# Shaping a nanobody against the SUI1 homolog

The target was the eukaryotic protein translation factor SUI1 homolog: MSDLDVTLPSAFDPFAEANAEDAGAGPGAKDYVHVRIQQRNGRKSLTTVQGLKKEFSYNKILKDLKKEFCCNGTVVQDPELGQVIQLQGDQRKNVATFLVQAGIAKKELIKIHGF

The starting nanobody was: QVQLVESGGGLVQAGGSLRLSCAASGRISIIDTMGWYRQAPGKQRELVAAISDDGKTDYGDFVKGRFTISRGNAKNTVYLQMNSLSVEDTAVYYCAAINPYLVGSLYPREEGVNYWGQGTQVTVSS

Here is the predicted structure of the unmutated complex.
Amino acid sequence: MSDLDVTLPSAFDPFAEANAEDAGAGPGAKDYVHVRIQQRNGRKSLTTVQGLKKEFSYNKILKDLKKEFCCNGTVVQDPELGQVIQLQGDQRKNVATFLVQAGIAKKELIKIHGF
Amino acid sequence: QVQLVESGGGLVQAGGSLRLSCAASGRISIIDTMGWYRQAPGKQRELVAAISDDGKTDYGDFVKGRFTISRGNAKNTVYLQMNSLSVEDTAVYYCAAINPYLVGSLYPREEGVNYWGQGTQVTVSS
Repeated sequence: MSDLDVTLPSAFDPFAEANAEDAGAGPGAKDYVHVRIQQRNGRKSLTTVQGLKKEFSYNKILKDLKKEFCCNGTVVQDPELGQVIQLQGDQRKNVATFLVQAGIAKKELIKIHGF
Repeated sequence: QVQLVESGGGLVQAGGSLRLSCAASGRISIIDTMGWYRQAPGKQRELVAAISDDGKTDYGDFVKGRFTISRGNAKNTVYLQMNSLSVEDTAVYYCAAINPYLVGSLYPREEGVNYWGQGTQVTVSS
């Protein structure tokens, strides 16, 4: 077996496969909540939360997240993604736990990115 | 991570009364609105009563003043006093912790409930 059997960079990229499934899915596609880390030059990282259902009050969720995690945060409006919650620091695990315990998202529908 | 345990169900004659209790345990700090739903065989669950942390109440239309929801001194306990029971009240009664983060109506059937109890049977004999 040759060392050159690996010909194309068809390396498994879980984000590419997940994105392709989300982009092409028809009726019955799952609505994931995406929890990401965003690094900024010379500043603390940000945790972003995207994809919460519109039936929820983002301002009340943010208020309780800030209180629970003792961090700053805001809700921003994104033209493509809708409302996005931003929290200072790496709050990815804390947010995922909170969302499940508060019944805002199911554990299997939360995607934690950047790790 | 919240558990709800109902008690007080059973068999009662028409015109009688029954008091249901529900105790929440676990992470009760995330509980705001609690309530009772019921499900008769072959029917969807329907709201019986709900009470928010600040004491505001709501009742299903079929209650017609016969039932009263209340909250214990510890916010993790709710009660349902059911008076003037009829055979149409026969159902499994479920305690519910309702999601406080929803906008609009606080009491949809399944979409607005975070946690359900196991249910307690109430049977009203004629």

Residues are numbered sequentially along each chain, not by an antibody scheme. The nanobody's CDR3 loop lay against the target's Glu55–Ser57 loop, helical residues including Lys60, Asp64 and Ala102, and the adjoining Gly103 and Ile104. CDR1 added salt bridges to target Lys60 and Glu68.

All structures and binding effects here were computed, not measured, and may be mistaken. Each trial was compared with the parent, the best design up to that point.

## Trial 1: Arg27Lys + Gly104Asp

Binder Arg27 formed a salt bridge with target Glu68 and hydrogen-bonded to Gln101; binder Gly104 had no steady contact. The variant came out about level in the prediction, and the parent stayed.

Lys27 only grazed target Gln101. Asp104 paired with target Lys60, but binder Asp32 lost that same partner, suggesting that one salt bridge simply replaced another.

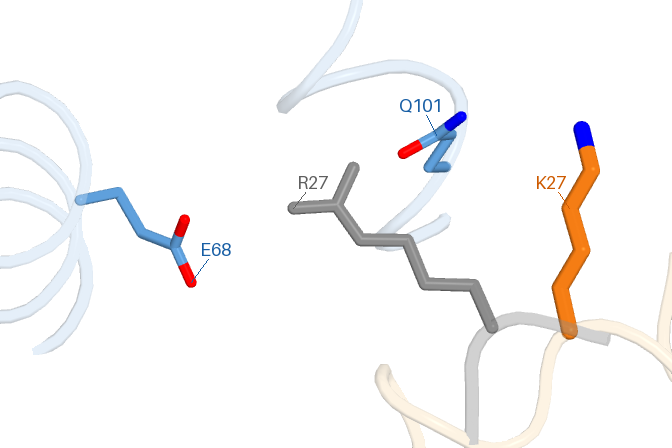
Arg27Lys near target Glu68 and Gln101, with the old side chain gray, the new orange and target residues blue. Only one of the repeated predictions is pictured each time, with dashes for its possible hydrogen bonds; the text goes by what most predictions agree on, which may be fewer bonds.

## Trial 2: Asp32Pro + Tyr101Leu + Leu102Pro + Tyr115Lys

Binder Tyr101 nestled among target Lys60, Ile61, Asp64, Phe98, Ala102 and Ile104. Binder Asp32 paired with target Lys60, Leu102 rested on target Glu55 and Phe56, and Tyr115 bonded to target Gln101's backbone.

The variant was expected to be a weaker binder and was dropped. It could not be placed reliably; losing the aromatic ring or distorting the loops with prolines may have contributed.

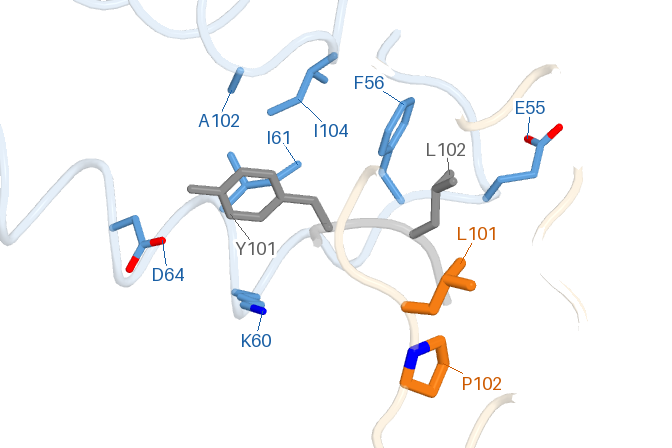
Tyr101Leu + Leu102Pro overlaid on the parent's pose, near target Phe56, Ile61 and Asp64.

## Trial 3: Tyr101Trp

Besides packing, binder Tyr101 hydrogen-bonded to target Asp64 and, backbone to backbone, to Ser57. This replacement came out far behind in the prediction.

No dependable pose emerged. Tryptophan is bulkier and lacks the hydroxyl, so the site probably required more than aromatic character.

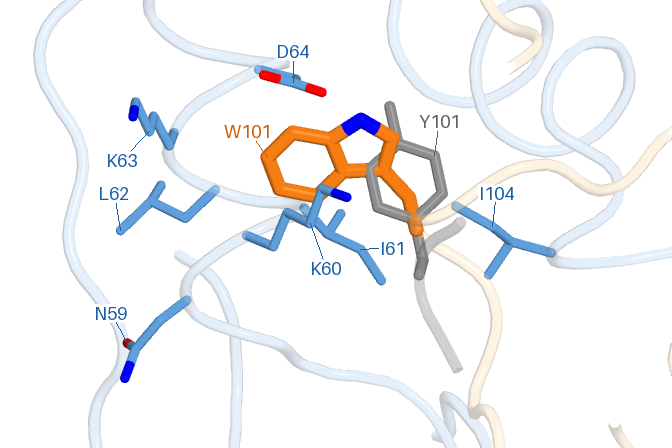
Tyr101Trp overlaid on the parent's pose, near target Lys60, Ile61 and Asp64.

## Trial 4: Arg27Lys + Tyr101Asn + Leu102Ile + Val103His

Binder Arg27 reached target Glu68 and Gln101, Tyr101 sat against the target helices, and Leu102 and Val103 lined the target's Glu55–Ser57 loop. The combination was computed to be strongly unfavorable.

Its placement was uncertain. Small, polar asparagine seemed a poor substitute for a packed ring, though its effect was not isolated.

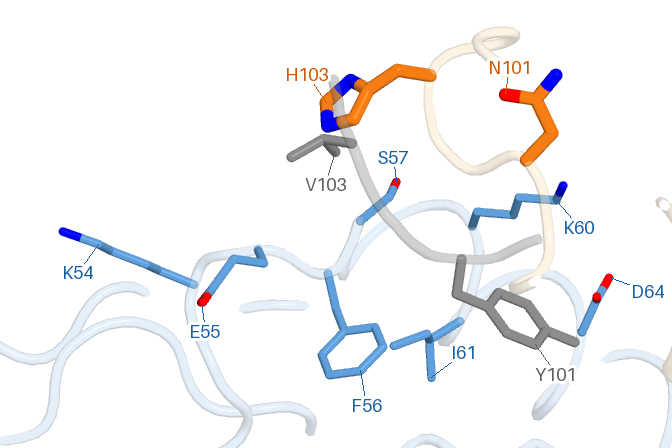
Tyr101Asn + Val103His overlaid on the parent's pose, near target Glu55, Ser57 and Asp64.

## Trial 5: Asn99Asp

Binder Asn99 hydrogen-bonded to the backbone of target Ala102 and Gly103. With aspartate there, the nanobody was expected to be a much weaker binder.

It had no reliable pose. Asparagine's amide can donate hydrogen bonds to backbone carbonyls, whereas charged aspartate cannot, a plausible reason why such a similar shape was not enough.

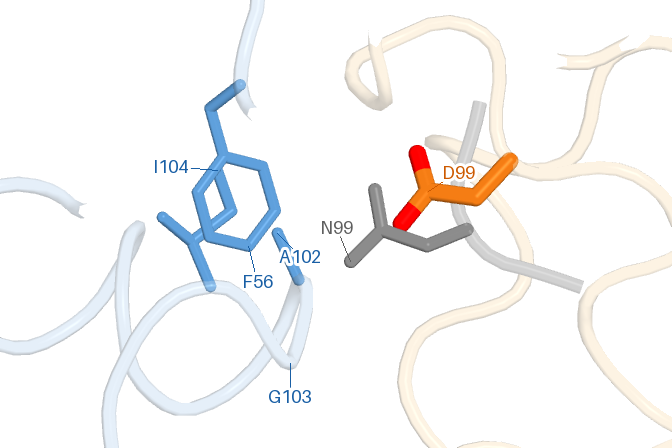
Asn99Asp beside target Ala102 and Gly103.

## Trial 6: Tyr101Phe + Val103Thr

Binder Tyr101 offered its hydroxyl to target Asp64, while Val103 lay against target Glu55 and Ser57. The pair came out behind in the prediction, leaving the starting design as parent.

The new contacts could not be trusted. Phenylalanine's missing hydroxyl was one possible cause, but either replacement could have mattered.

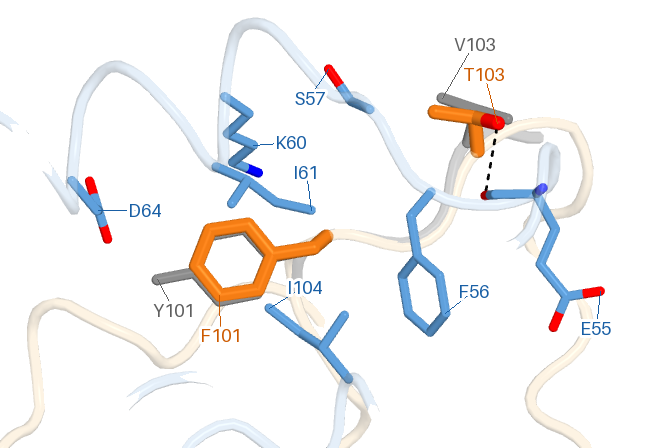
Tyr101Phe + Val103Thr with target Glu55, Ser57 and Asp64.

## Trial 7: Arg27Lys + Pro100Lys + Val103Thr + Gly112Tyr

Binder Arg27 contacted target Glu68 and Gln101, the backbones of Pro100 and Val103 bonded to target Lys60 and Glu55 respectively, and Gly112 had no steady partner. This variant came out ahead in the prediction and became the parent.

Lys100 kept the backbone bond and added a salt bridge to target Asp64. Thr103 and Tyr112 each added a hydrogen bond to target Glu55. Lys27 still paired with target Glu68, although binder Asp32 lost its salt bridge. Engaging the two acidic residues beside CDR3 probably helped, but no single replacement could be credited.

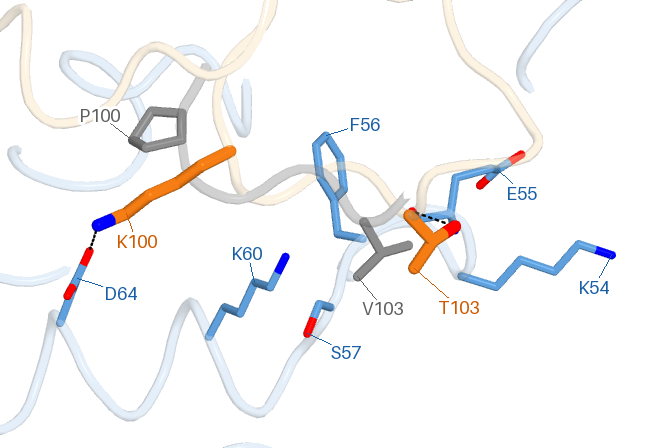
Pro100Lys + Val103Thr with target Glu55, Lys60 and Asp64.

## Trial 8: Tyr101Phe + Leu106Phe + Tyr112Glu + Tyr115Asn

In the new parent, Tyr101 bonded to target Asp64, Leu106 and Tyr112 touched target Glu55, and Tyr115 bonded to the target backbone at Gln101 and Gly103. The set was computed to be unfavorable.

Phe101 kept the packing without the Asp64 hydrogen bond, and the other three positions lost steady contact. Glu112 may also have been repelled by target Glu55.

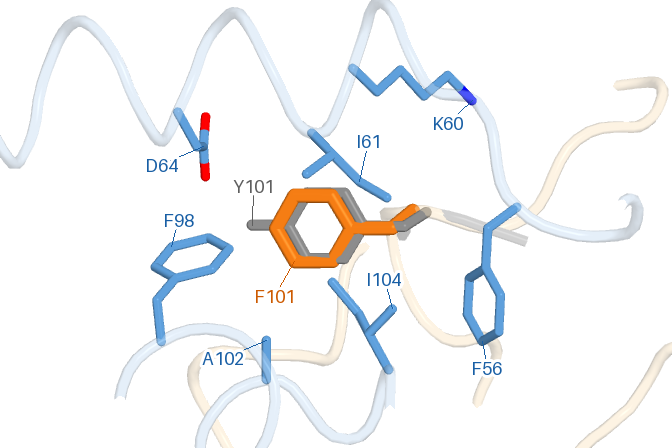
Tyr101Phe among target Ile61, Asp64, Phe98 and Ile104.

## Trial 9: Asp54Gly + Leu106Gly

Binder Asp54, in CDR2, had no steady contact, and Leu106 leaned on target Glu55. The result was expected to be a stronger binder, and both glycines were carried forward.

Neither held onto the target. However, binder Ser105 gained a hydrogen bond to target Lys60 and Tyr101 reached target Phe56, while contacts including Lys27's salt bridge disappeared. Added flexibility may have let CDR3 settle differently.

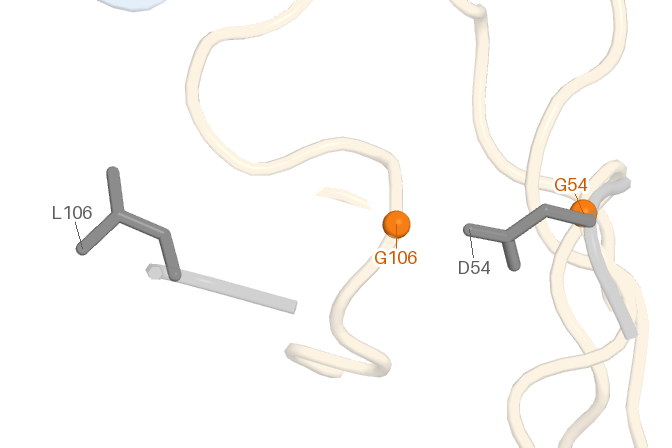
Asp54Gly + Leu106Gly, with the earlier binder overlaid on the new pose.

## Trial 10: Asn114Ser

By now, binder Asn114 made no consistent contact with the target. The replacement was computed to be favorable and joined the parent.

Serine made none either, so the contacts did not explain the gain.

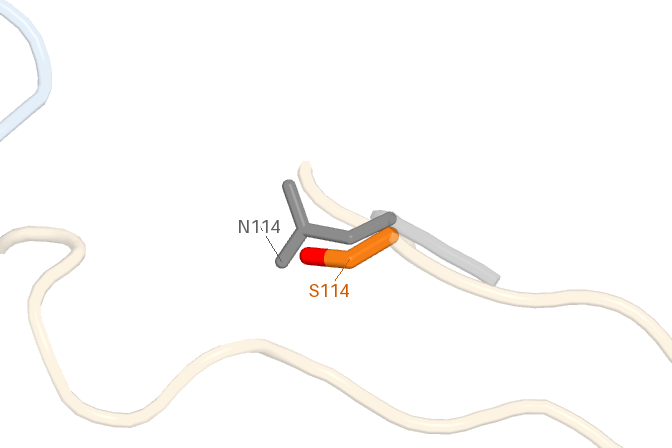
Asn114Ser, with no target residue close enough to draw.

## Trial 11: Thr103Val

Binder Thr103 bonded to target Glu55's backbone through both its own backbone and its hydroxyl. Restoring valine left the prediction essentially unchanged, and threonine stayed.

Valine kept the backbone bond and rested against target Ser57, which perhaps offset the lost hydroxyl.

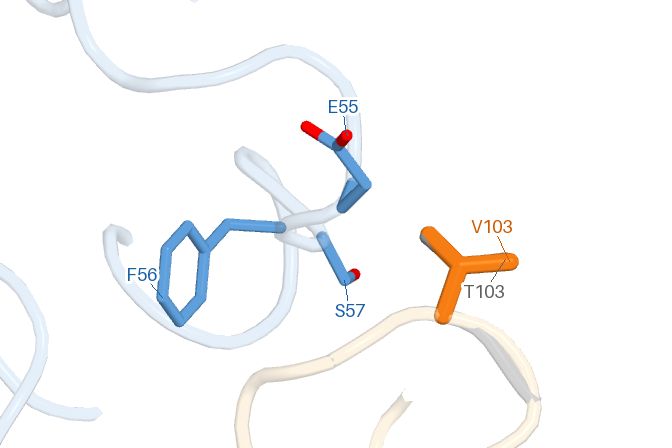
Thr103Val beside target Glu55, Phe56 and Ser57.

## Trial 12: Thr33Val + Tyr101Phe

Binder Thr33 had no steady target partner; Tyr101 filled its pocket and bonded to target Asp64. In the prediction, this pair came out far behind.

Val33 gained no contact. Phe101 retained most packing but lost target Phe56 and the Asp64 hydrogen bond. That again pointed to the hydroxyl, although an indirect effect of Val33 remained possible.

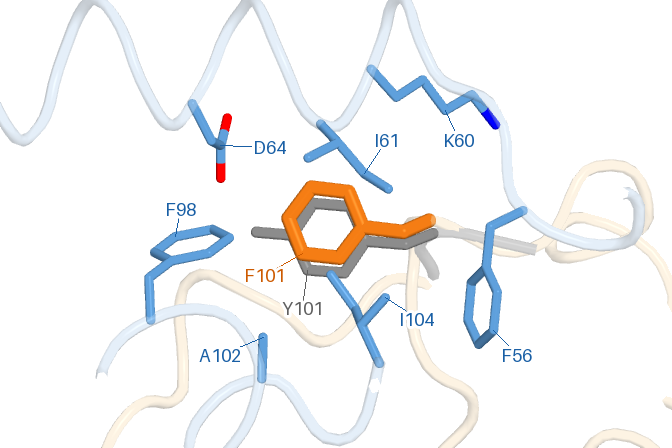
Tyr101Phe with target Phe56, Ile61 and Asp64.

## Trial 13: Lys100Gly

Binder Lys100 paired with target Asp64 and bonded through its backbone to target Lys60. The glycine variant was expected to be a far weaker binder.

No trustworthy pose was found. Losing the salt bridge probably hurt, and since the original proline held a pose without it, excess backbone freedom may have contributed too.

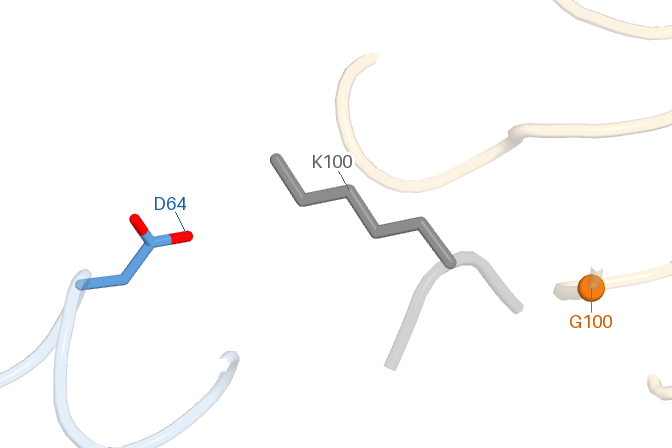
Lys100Gly overlaid on the parent's pose, beside target Asp64.

## Trial 14: Lys27Leu + Lys100Asp

Binder Lys27 merely brushed target Gln101, whereas Lys100 held the salt bridge to target Asp64. Together, the replacements were computed to be highly unfavorable.

Leu27 had no steady contact and Asp100 kept only the backbone bond. The pose shifted, and binder Tyr101 lost touch with target Ala102. Repulsion between Asp100 and target Asp64 was a likely contributor.

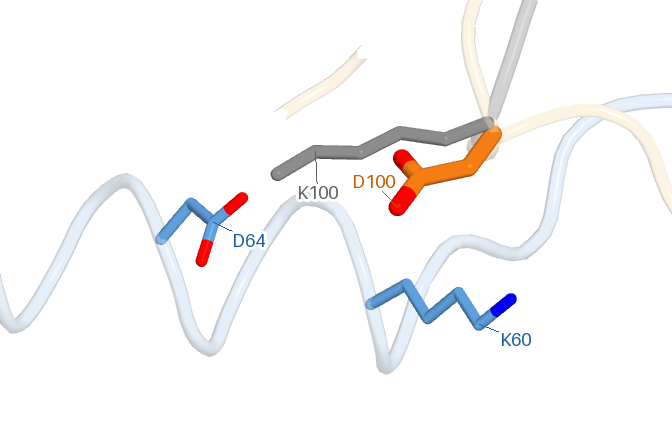
Lys100Asp near target Lys60 and Asp64.

## Trial 15: Thr33Ala + Ile98Asn + Thr103Val + Tyr112Phe

Binder Thr33 and Ile98 lacked steady target contacts, while Thr103 and Tyr112 both met target Glu55. The variant came out behind its parent in the prediction.

Val103 lay against target Glu55 and Ser57, but Phe112 disengaged. Because valine alone had been neutral, the cost more likely came from Phe112 or from changes within the nanobody at positions 33 and 98.

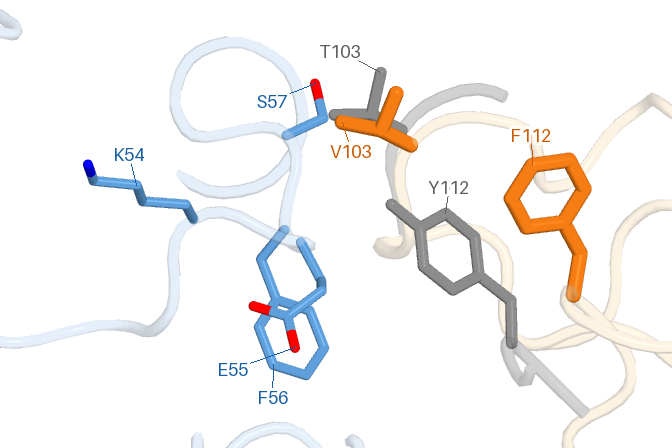
Thr103Val + Tyr112Phe near target Glu55 and Ser57.

## Trial 16: Lys27Arg + Ser105Asp

Binder Lys27 lightly touched target Gln101, and Ser105 hydrogen-bonded to target Lys60. A much weaker binder was expected from this pair.

Arg27 gained packing and a hydrogen bond at target Gln101, yet Asp105 formed no steady contact, even with the oppositely charged Lys60. Losing serine's bond may have outweighed the gain in CDR1.

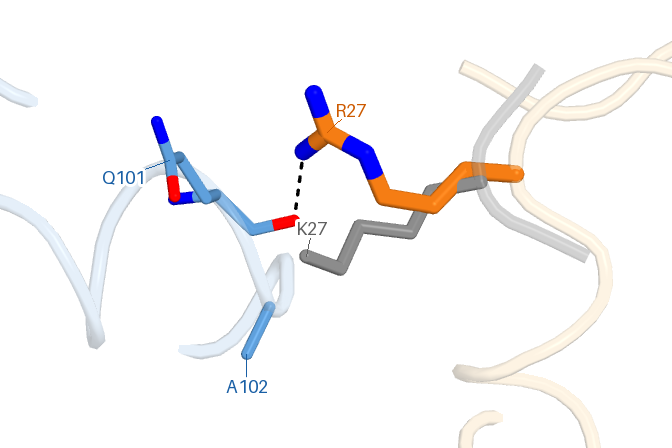
Lys27Arg beside target Gln101 and Ala102.

## Trial 17: Tyr101Met + Leu102Trp

Binder Tyr101 occupied its pocket, with Leu102 alongside on target Glu55 and Phe56. The variant came out far behind in the prediction, and the parent was retained.

Its position on the target was unresolved. Methionine offers neither ring nor hydroxyl, and tryptophan may have crowded the target loop.

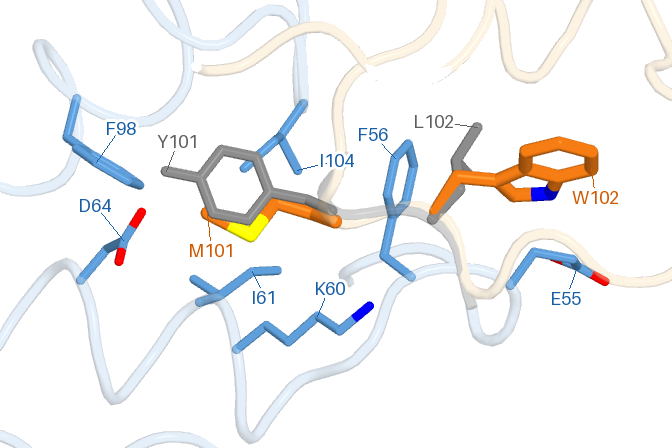
Tyr101Met + Leu102Trp near target Glu55, Phe56 and Asp64.

## The final design and what this target wants

The best design was the parent established in trial 10: QVQLVESGGGLVQAGGSLRLSCAASGKISIIDTMGWYRQAPGKQRELVAAISDGGKTDYGDFVKGRFTISRGNAKNTVYLQMNSLSVEDTAVYYCAAINKYLTGSGYPREEYVSYWGQGTQVTVSS

It carried Arg27Lys + Asp54Gly + Pro100Lys + Val103Thr + Leu106Gly + Gly112Tyr + Asn114Ser. It was expected to be a much stronger binder than the start, with a confidently modelled interface.

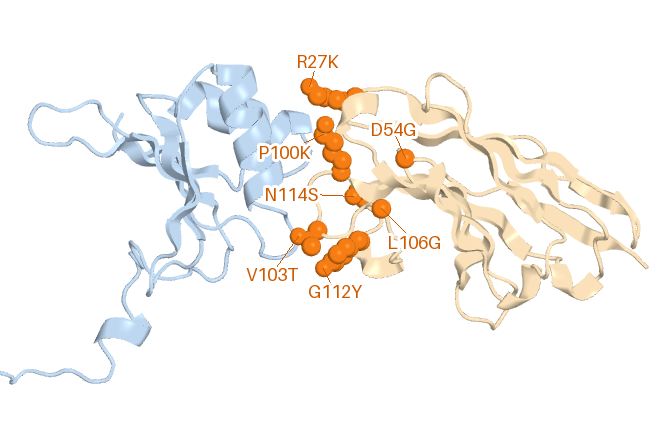
The final complex, with the target pale blue, the binder pale orange and side chains differing from the start as orange spheres.

The predictions favored an interface carried by CDR3 and centered on binder Tyr101, its ring against target Phe56, Ile61, Phe98 and Ile104 and its hydroxyl at target Asp64. Next to it, they favored a hydrogen-bond donor, Asn99, facing the target backbone and a positive side chain, Lys100, facing target Asp64.

Along the target's Glu55 loop, binder position 103 accepted threonine or valine, both preserving the backbone bond. The favored design also had hydrophobic Leu102, a small hydroxyl side chain at 105, tyrosine at 112 and glycines at 54 and 106, though none of these positions was tested alone. Ser114 helped without an evident contact.

The predictions argued against aspartate at binder position 99 and glycine at 100, and every variant replacing Tyr101 fell behind. On evidence from combined replacements only, they also discouraged acidic side chains at binder positions 100, 105 and 112.